Researcher: The target is a DUF3861 domain-containing protein from Crenobacter luteus, and the site is mostly helical, with a few loop residues.

Target sequence: MQGHQYRITVAPLGADGLPHGEALAFDAPCHDDMLAVAARLKTAALFDDDTTTRLAVGLKLFGEVLIEQRAHPLFAPLAGGAFADFMRGLKTAARTASND

Starting nanobody, numbered sequentially along the chain: QVQLVESGGGLVQAGGSLRLSCAASRSDLIIDLMGWYRQAPGKQRELVADILYSGSTDYADSVKGRFTIARDNAKNTAYLQMNSLKPEDTAVYYCNADPLTRLKGPLWGQGTQVTVSS

Here is the predicted structure of the unmutated complex.
């Protein structure tokens, strides 16, 4: 695989909006430039920037696990079902919106 | 990097048959959509047939009943059986594939010439 490596940190926030408690950190591979994917998806303006960022990062993290675990009984059905329909729909909507 | 390897084109007389193949260079991906578009000289590229990972198919009206698309998901390979070929089927046929988790545009093959003589 040629791709990118990212360190993902999940830092809990306190009521004051500042980090509180121990963070979860891990390194994650990605076939794509995750930052560029998020930026490109934002230009389609299907959702606000915060929602789009969470969607882009979440989809790329989940997608790499799905590829790695594609034979596992939990993941195998996703390739031909509602998740595939969602991915196809998202790509179509993003392409259409970008054309103005 | 994923490449699409195409084969099976050529010259055939009207009424004849050809079988095109398109294989992704990597078998570790899940490819949601595979298919063919064609482009004749001076014309726009048009969909011929495509097939989803689930096996669901779609065909251009001009080829229905004559062309059949199928795929082998284990090999990430699609096949287009073209029967009862007509001179108007003459074109460059481009394989197209869209991996499930890819958020960029789809992948395209280099194209395969199909020529149907009268």
């Amino acid at each position: 695989m040629q791709g990118h490596q990212y360190r993902i940190t999940v830092a809990p926030l306190g009521a004051d909006g500042l980090p509180h408690g121990e963070a979860l950190a891990f390194d994650a591979p990605c076939h794509d430039d995750m930052l560029a994917v998020a930026a490109r998806l934002k230009t389609a303006a299907l959702f606000d920037d915060d929602t789009t960022t969470r969607l882009a990062v979440g989809l790329k993290l989940f997608g790499e696990v799905l590829i790695e675990q594609r034979a596992h009984p939990l993941f195998a059905p996703l390739a031909g079902g509602a998740f595939a329909d969602f991915m196809r729909g998202l790509k179509t909507a993003a392409r259409t919106a970008s054309n103005d | 990097q994923v490449q699409l390897v195409e084969s099976g084109g050529g010259l055939v007389q009207a009424g004849g048959s050809l079988r095109l193949s398109c294989a992704a260079s990597r078998s570790d991906l899940i490819i949601d959509l595979m298919g063919w578009y064609r482009q004749a000289p001076g014309k726009q590229r048009e969909l011929v047939a495509d097939i989803l990972y689930s096996g669901s198919t779609d065909y251009a009206d001009s080829v229905k009943g004559r062309f059949t698309i199928a795929r082998d998901n284990a090999k990430n390979t699609a096949y287009l059986q073209m029967n009862s070929l007509k001179p108007e089927d003459t074109a460059v046929y481009y394989c197209n594939a869209d991996p499930l988790t890819r958020l960029k545009g789809p992948l395209w093959g280099q194209g395969t010439q199909v020529t149907v003589s009268s």

Modeller: All structures and outcomes here are computed, not measured. Each mutant is built on and compared with the best design so far, and only improvements carry forward.

Researcher: What does D28->N + S54->N do? In the binder, D28 of CDR1 makes a backbone hydrogen bond to target R70, and S54 of CDR2 grazes target G80.

Modeller: Predicted affinity rises, making this the best design so far. N28 keeps that bond and adds one to target H31, while N54 rests against G80. Either gain could be responsible.

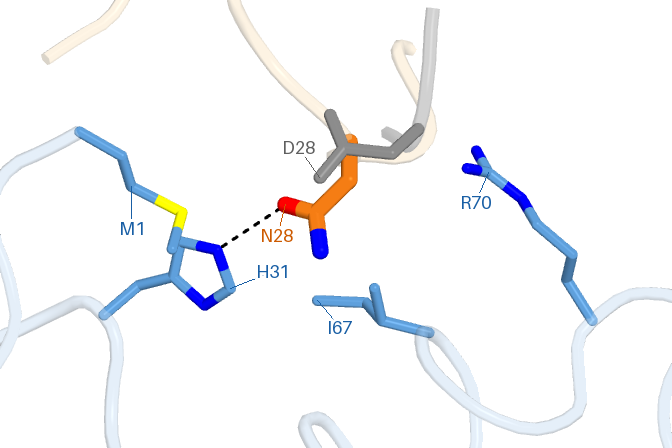
D28->N near target H31, I67 and R70, with the old side chain gray, the new one orange and target residues blue. Here and below, any dashes link polar atoms that lie close in one sampled model; the text counts only contacts that most of the models share.

Researcher: In CDR3, L103 lies against target V37 and M87. What about L103->N?

Modeller: It is predicted to weaken binding greatly, and no reliable pose emerges. A small polar amide probably suits that hydrophobic surface poorly.

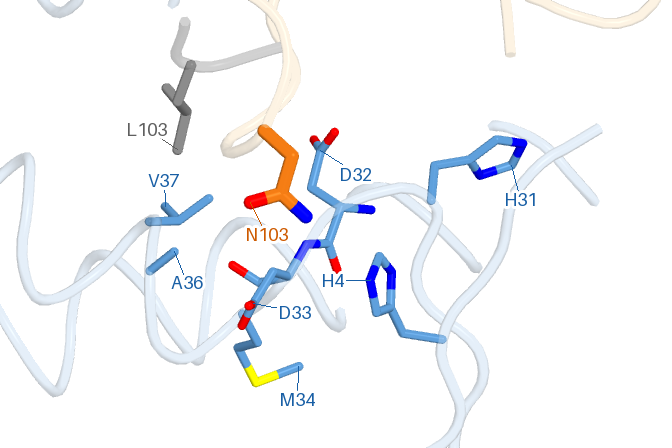
L103->N laid onto the earlier pose, near target H31, D32 and V37.

Researcher: And I30->Y? The isoleucine touches target L66, R70 and A79.

Modeller: That is expected to hurt. The binder adopts a different pose, with Y30 against target H31 and D32. The ring may be too bulky for the original niche.

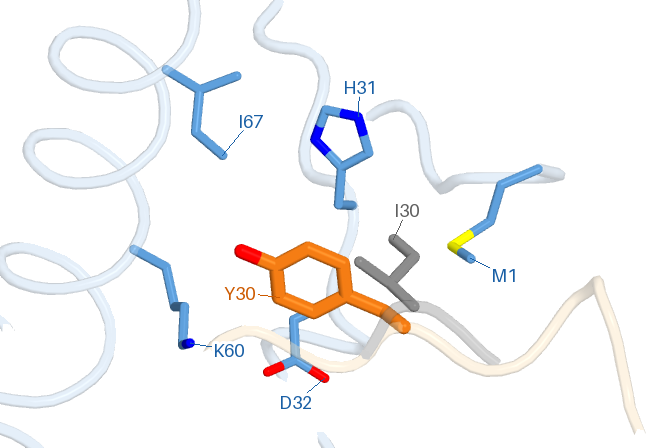
I30->Y near target H31, D32 and I67, with the old binder laid onto the new pose.

Researcher: How does N54->Q fare, at the contact with target G80?

Modeller: Predicted affinity falls sharply, and the binder cannot be placed with confidence. Both residues carry an amide, so the extra length may be the problem.

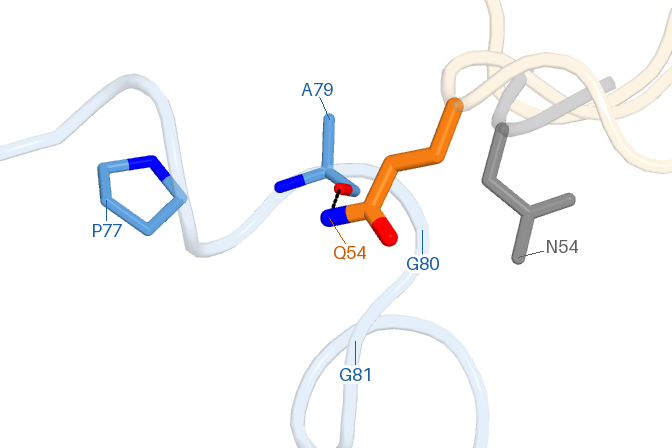
N54->Q beside target A79, G80 and G81.

Researcher: What of L29->V + N54->I? L29 touches target H31 and has a backbone hydrogen bond to target R70, while N54 meets target G80.

Modeller: The pair is predicted to be highly deleterious, leaving the pose uncertain. Both replacements branch close to the backbone, which might disturb the loops, but their effects cannot be separated.

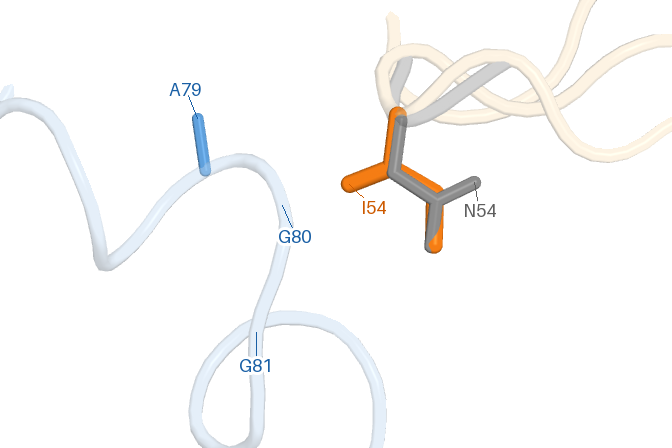
N54->I laid onto the earlier pose, near target A79, G80 and G81.

Researcher: Binder L52 leans on target R88. What happens with L52->W?

Modeller: It is expected to reduce affinity. W52 still meets R88, and binder I30 and L103 pick up target I67 and L90 respectively, but binder N54 leaves target G80. The large ring may nudge CDR2 out of place.

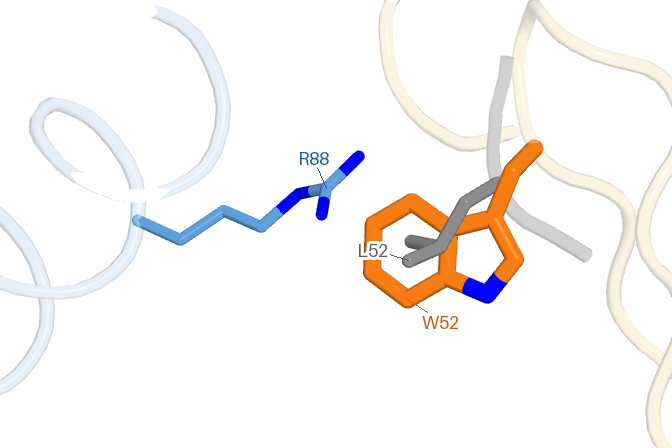
L52->W beside target R88.

Researcher: Binder D98 forms a salt bridge with target K91. And D98->N?

Modeller: This is predicted to weaken binding severely, with no dependable pose. Asparagine is similar in size but neutral, which suggests that the negative charge matters.

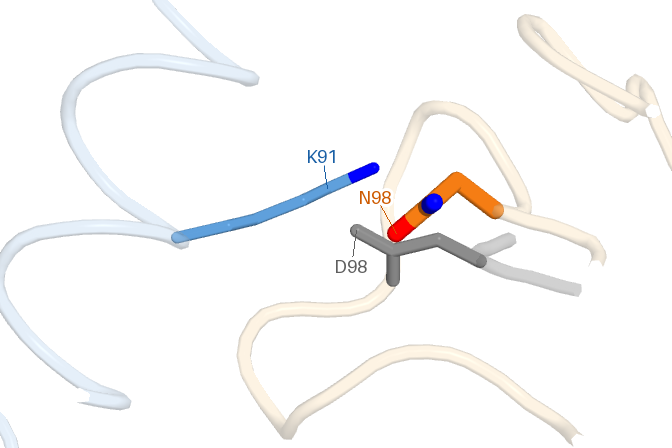
D98->N beside target K91.

Researcher: What about Y53->Q, where the tyrosine rests on target A79?

Modeller: Predicted affinity falls. Q53 only brushes A79, and binder N54 loses contact with target G80. A flat ring probably covers this patch of small residues better than a flexible amide does.

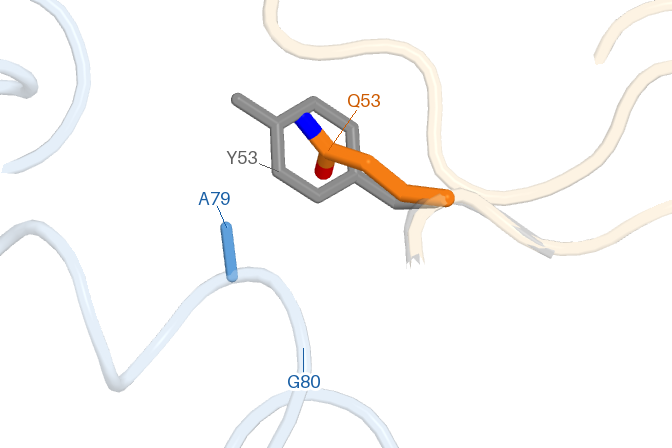
Y53->Q near target A79 and G80.

Researcher: Take L52->I + Y53->K. The original residues contact target R88 and A79 respectively.

Modeller: Together they are expected to hurt badly, and no clear binding mode appears. Lysine may be repelled by R88, or isoleucine may fit less well than leucine.

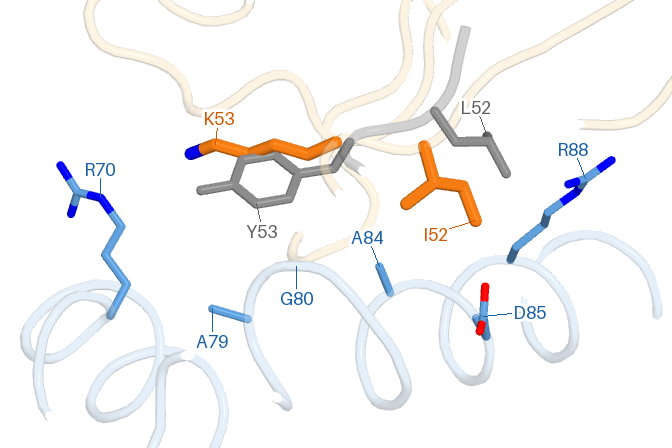
L52->I + Y53->K near target A79, G80 and R88.

Researcher: And L52->F + Y53->T, at those same contacts?

Modeller: Predicted affinity falls steeply, again without a trustworthy pose. Enlarging one side chain while shrinking its neighbour may spoil the match in shape, though neither mutation can be singled out.

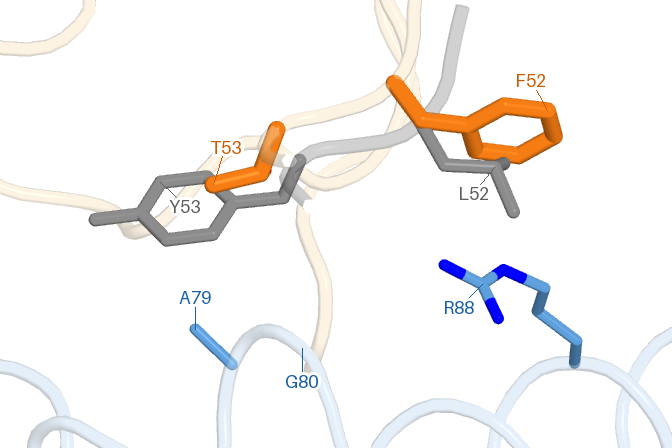
L52->F + Y53->T near target A79, G80 and R88.

Researcher: What does P99->E + T101->D do? P99 and T101 make backbone hydrogen bonds to target K91 and K60 respectively, and T101 sits against target G63.

Modeller: It is predicted to be deleterious. Both backbone bonds survive, and D101 forms a salt bridge with K60 and touches target I67, but lies near the negative target E64. Binder I30 also reaches I67, and binder R102 meets target H31 and D32. However, binder N28 loses its hydrogen bonds, and binder L100 leaves target M87. Repulsion and these losses plausibly outweigh the gains.

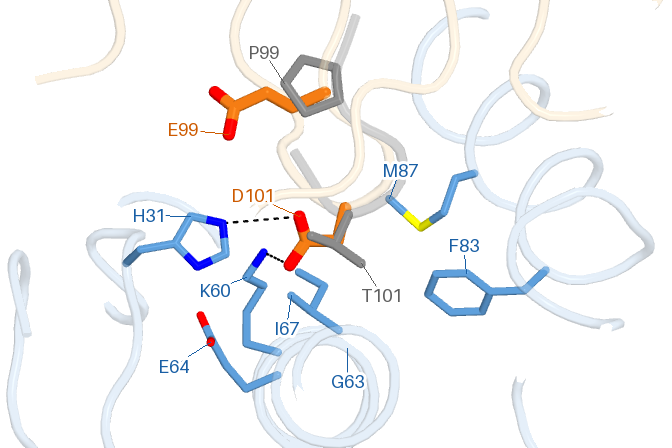
P99->E + T101->D near target K60, G63, E64 and I67.

Researcher: How about L103->Q, where leucine contacts target V37 and M87?

Modeller: It is expected to reduce affinity greatly, and the pose is unresolved. With both amides faring so poorly, this position probably needs a hydrophobic side chain.

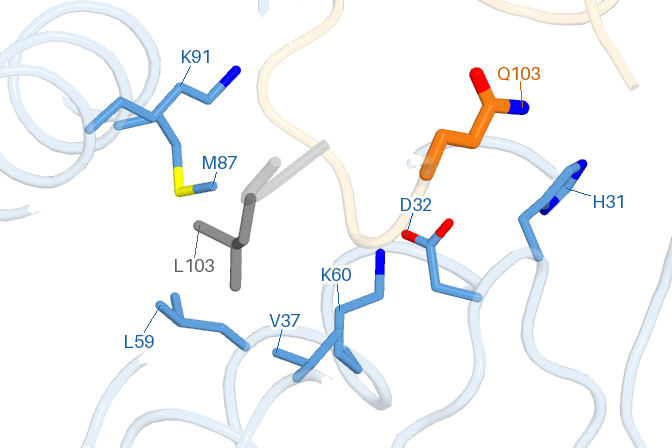
L103->Q laid onto the earlier pose, near target V37, K60 and M87.

Researcher: Consider I30->D + R102->W. I30 touches target L66, R70 and A79, and R102 has a backbone hydrogen bond to target K91.

Modeller: This mutant is predicted to weaken binding drastically and has no convincing pose. A charge in a largely nonpolar niche could be costly, as could a bulky ring in CDR3.

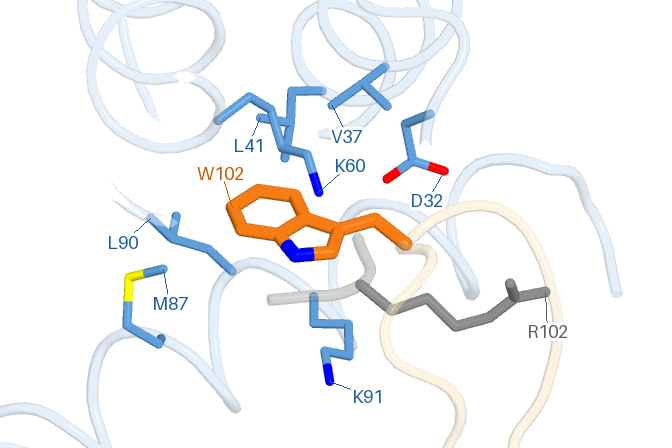
R102->W near target V37, M87 and K91.

Researcher: And L29->Y + I30->Q? Between them, the old residues contact target H31, L66, R70 and A79.

Modeller: The combination is predicted to be strongly deleterious. Without a reliable pose, crowding by tyrosine and the loss of isoleucine's hydrophobic contact are only possibilities.

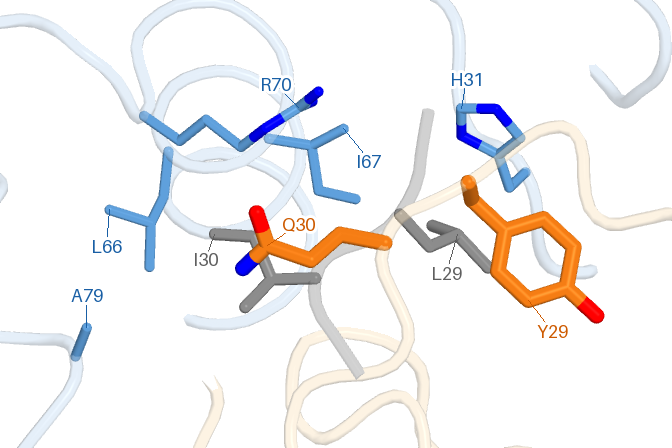
L29->Y + I30->Q near target H31, L66, R70 and A79.

Researcher: What about Y53->N + R102->E? Y53 lies on target A79, and R102 has its backbone bond to target K91.

Modeller: That is expected to hurt. N53 still touches A79, but E102 loses the bond and sits near target D32, which probably repels it. Binder D98 and K104 gain bonds to target R95, while binder N28, L29 and L103 lose their links to target R70, H31 and M87 respectively. Either mutation could contribute.

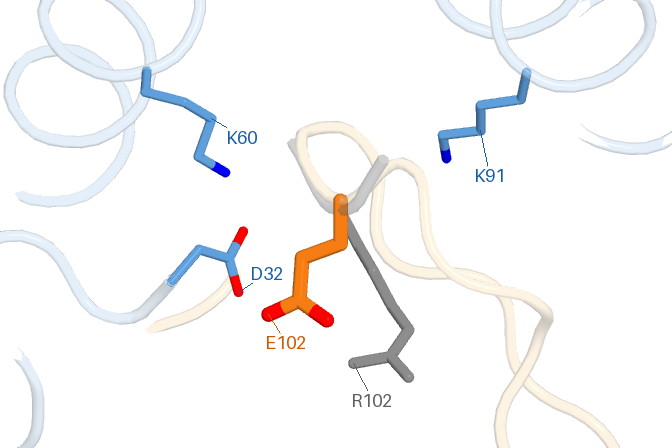
R102->E near target D32, K60 and K91.

Researcher: Binder L100 nestles among target L66, A79, F83, A84 and M87, with a backbone hydrogen bond to target K91. What does L100->F do?

Modeller: Predicted affinity falls a long way, and the binder's placement becomes uncertain. Phenylalanine is also hydrophobic, so the pocket probably cannot accommodate its size or shape.

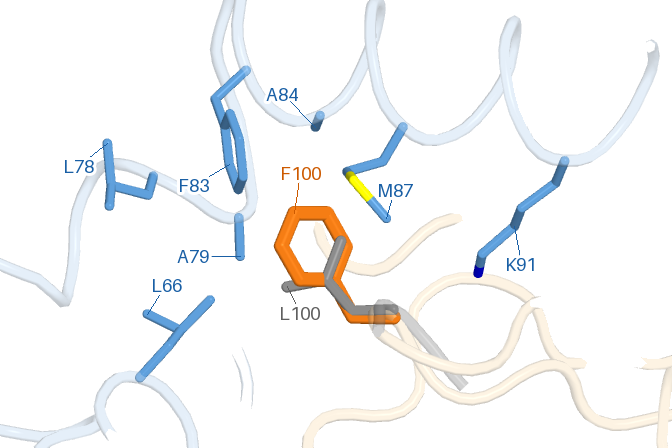
L100->F among target L66, A79, F83, A84 and M87.

Researcher: And N28->D + K104->E? N28 hydrogen-bonds to target H31 and R70, while K104 scarcely reaches target D32 and R40.

Modeller: The pair is predicted to be neutral, so it is not kept. D28 retains only the R70 backbone bond. E104 touches target V37 and forms a salt bridge with R40, but approaches the like-charged target D32. Gains and costs may cancel.

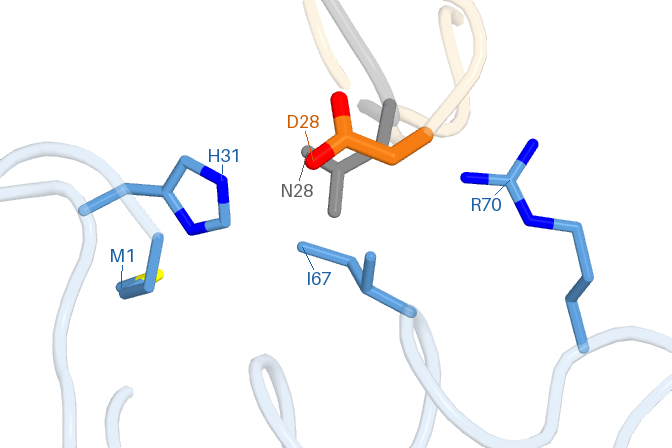
N28->D near target H31, I67 and R70.

Researcher: What about K104->S, at that same glancing contact with target D32 and R40?

Modeller: It is expected to enhance affinity, and this becomes the best design so far. S104 hydrogen-bonds to target D32, which also gains a backbone bond with binder L103. Binder L29 and D98 settle against target I67 and K91 respectively, though binder N28 loses its bond to target H31. The small hydroxyl side chain probably lets CDR3 sit closer.

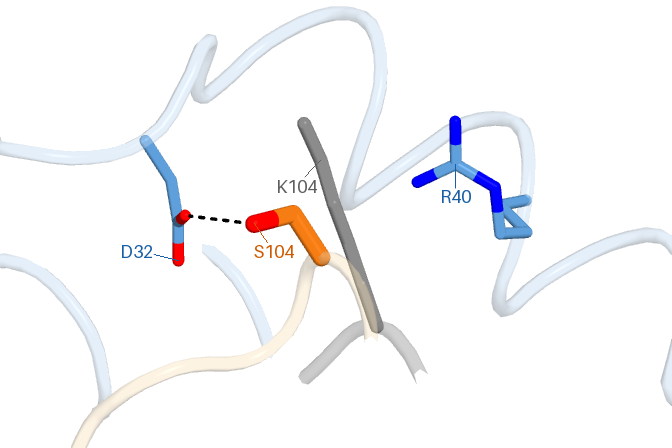
K104->S beside target D32 and R40.

Researcher: The binder's own D32 forms a salt bridge with target R88. How does D32->P fare?

Modeller: It is predicted to weaken binding greatly, with no credible pose. Proline cannot make that salt bridge and may also distort CDR1.

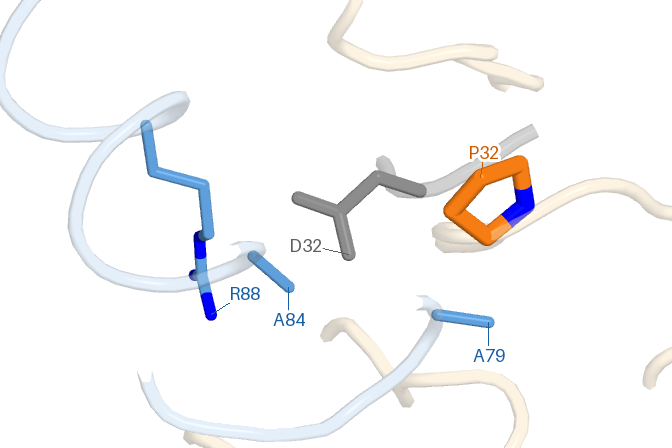
Binder D32->P near target A79, A84 and R88.

Researcher: Which design is best overall?

Modeller: The one carrying D28->N + S54->N + K104->S. Its predicted affinity is far above that of the starting design, although confidence in the modelled interface is moderate.

Final sequence: QVQLVESGGGLVQAGGSLRLSCAASRSNLIIDLMGWYRQAPGKQRELVADILYNGSTDYADSVKGRFTIARDNAKNTAYLQMNSLKPEDTAVYYCNADPLTRLSGPLWGQGTQVTVSS

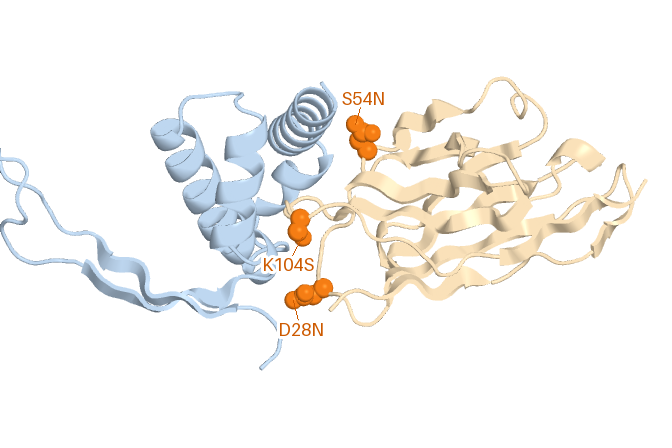
The final complex, with the target pale blue, the binder pale orange and side chains that differ from the start as orange spheres.

Researcher: So what does this target want from a binder?

Modeller: The predictions favor medium-sized aliphatic side chains on its hydrophobic surfaces: binder L100 in the pocket around target F83, L103 against target V37 and M87, and I30 beside target A79. Around them, binder D98 and D32 supply negative charges for target K91 and R88, while backbone hydrogen bonds tie CDR3 to target K60 and K91.

At the binder's edges, they favor leucine at 52, tyrosine at 53, a compact asparagine at 54 and a small hydrogen-bonding serine at 104. The case for N28 is less certain, since its effect is never isolated and its bond to target H31 does not last.

They argue against polar replacements for L103, larger rings at binder positions 30, 52 and 100, a longer amide at 54, and removing either salt bridge. Extra acidic residues in CDR3 also call for caution, because the target's positive K60 and R40 have negative neighbours in its E64 and D32.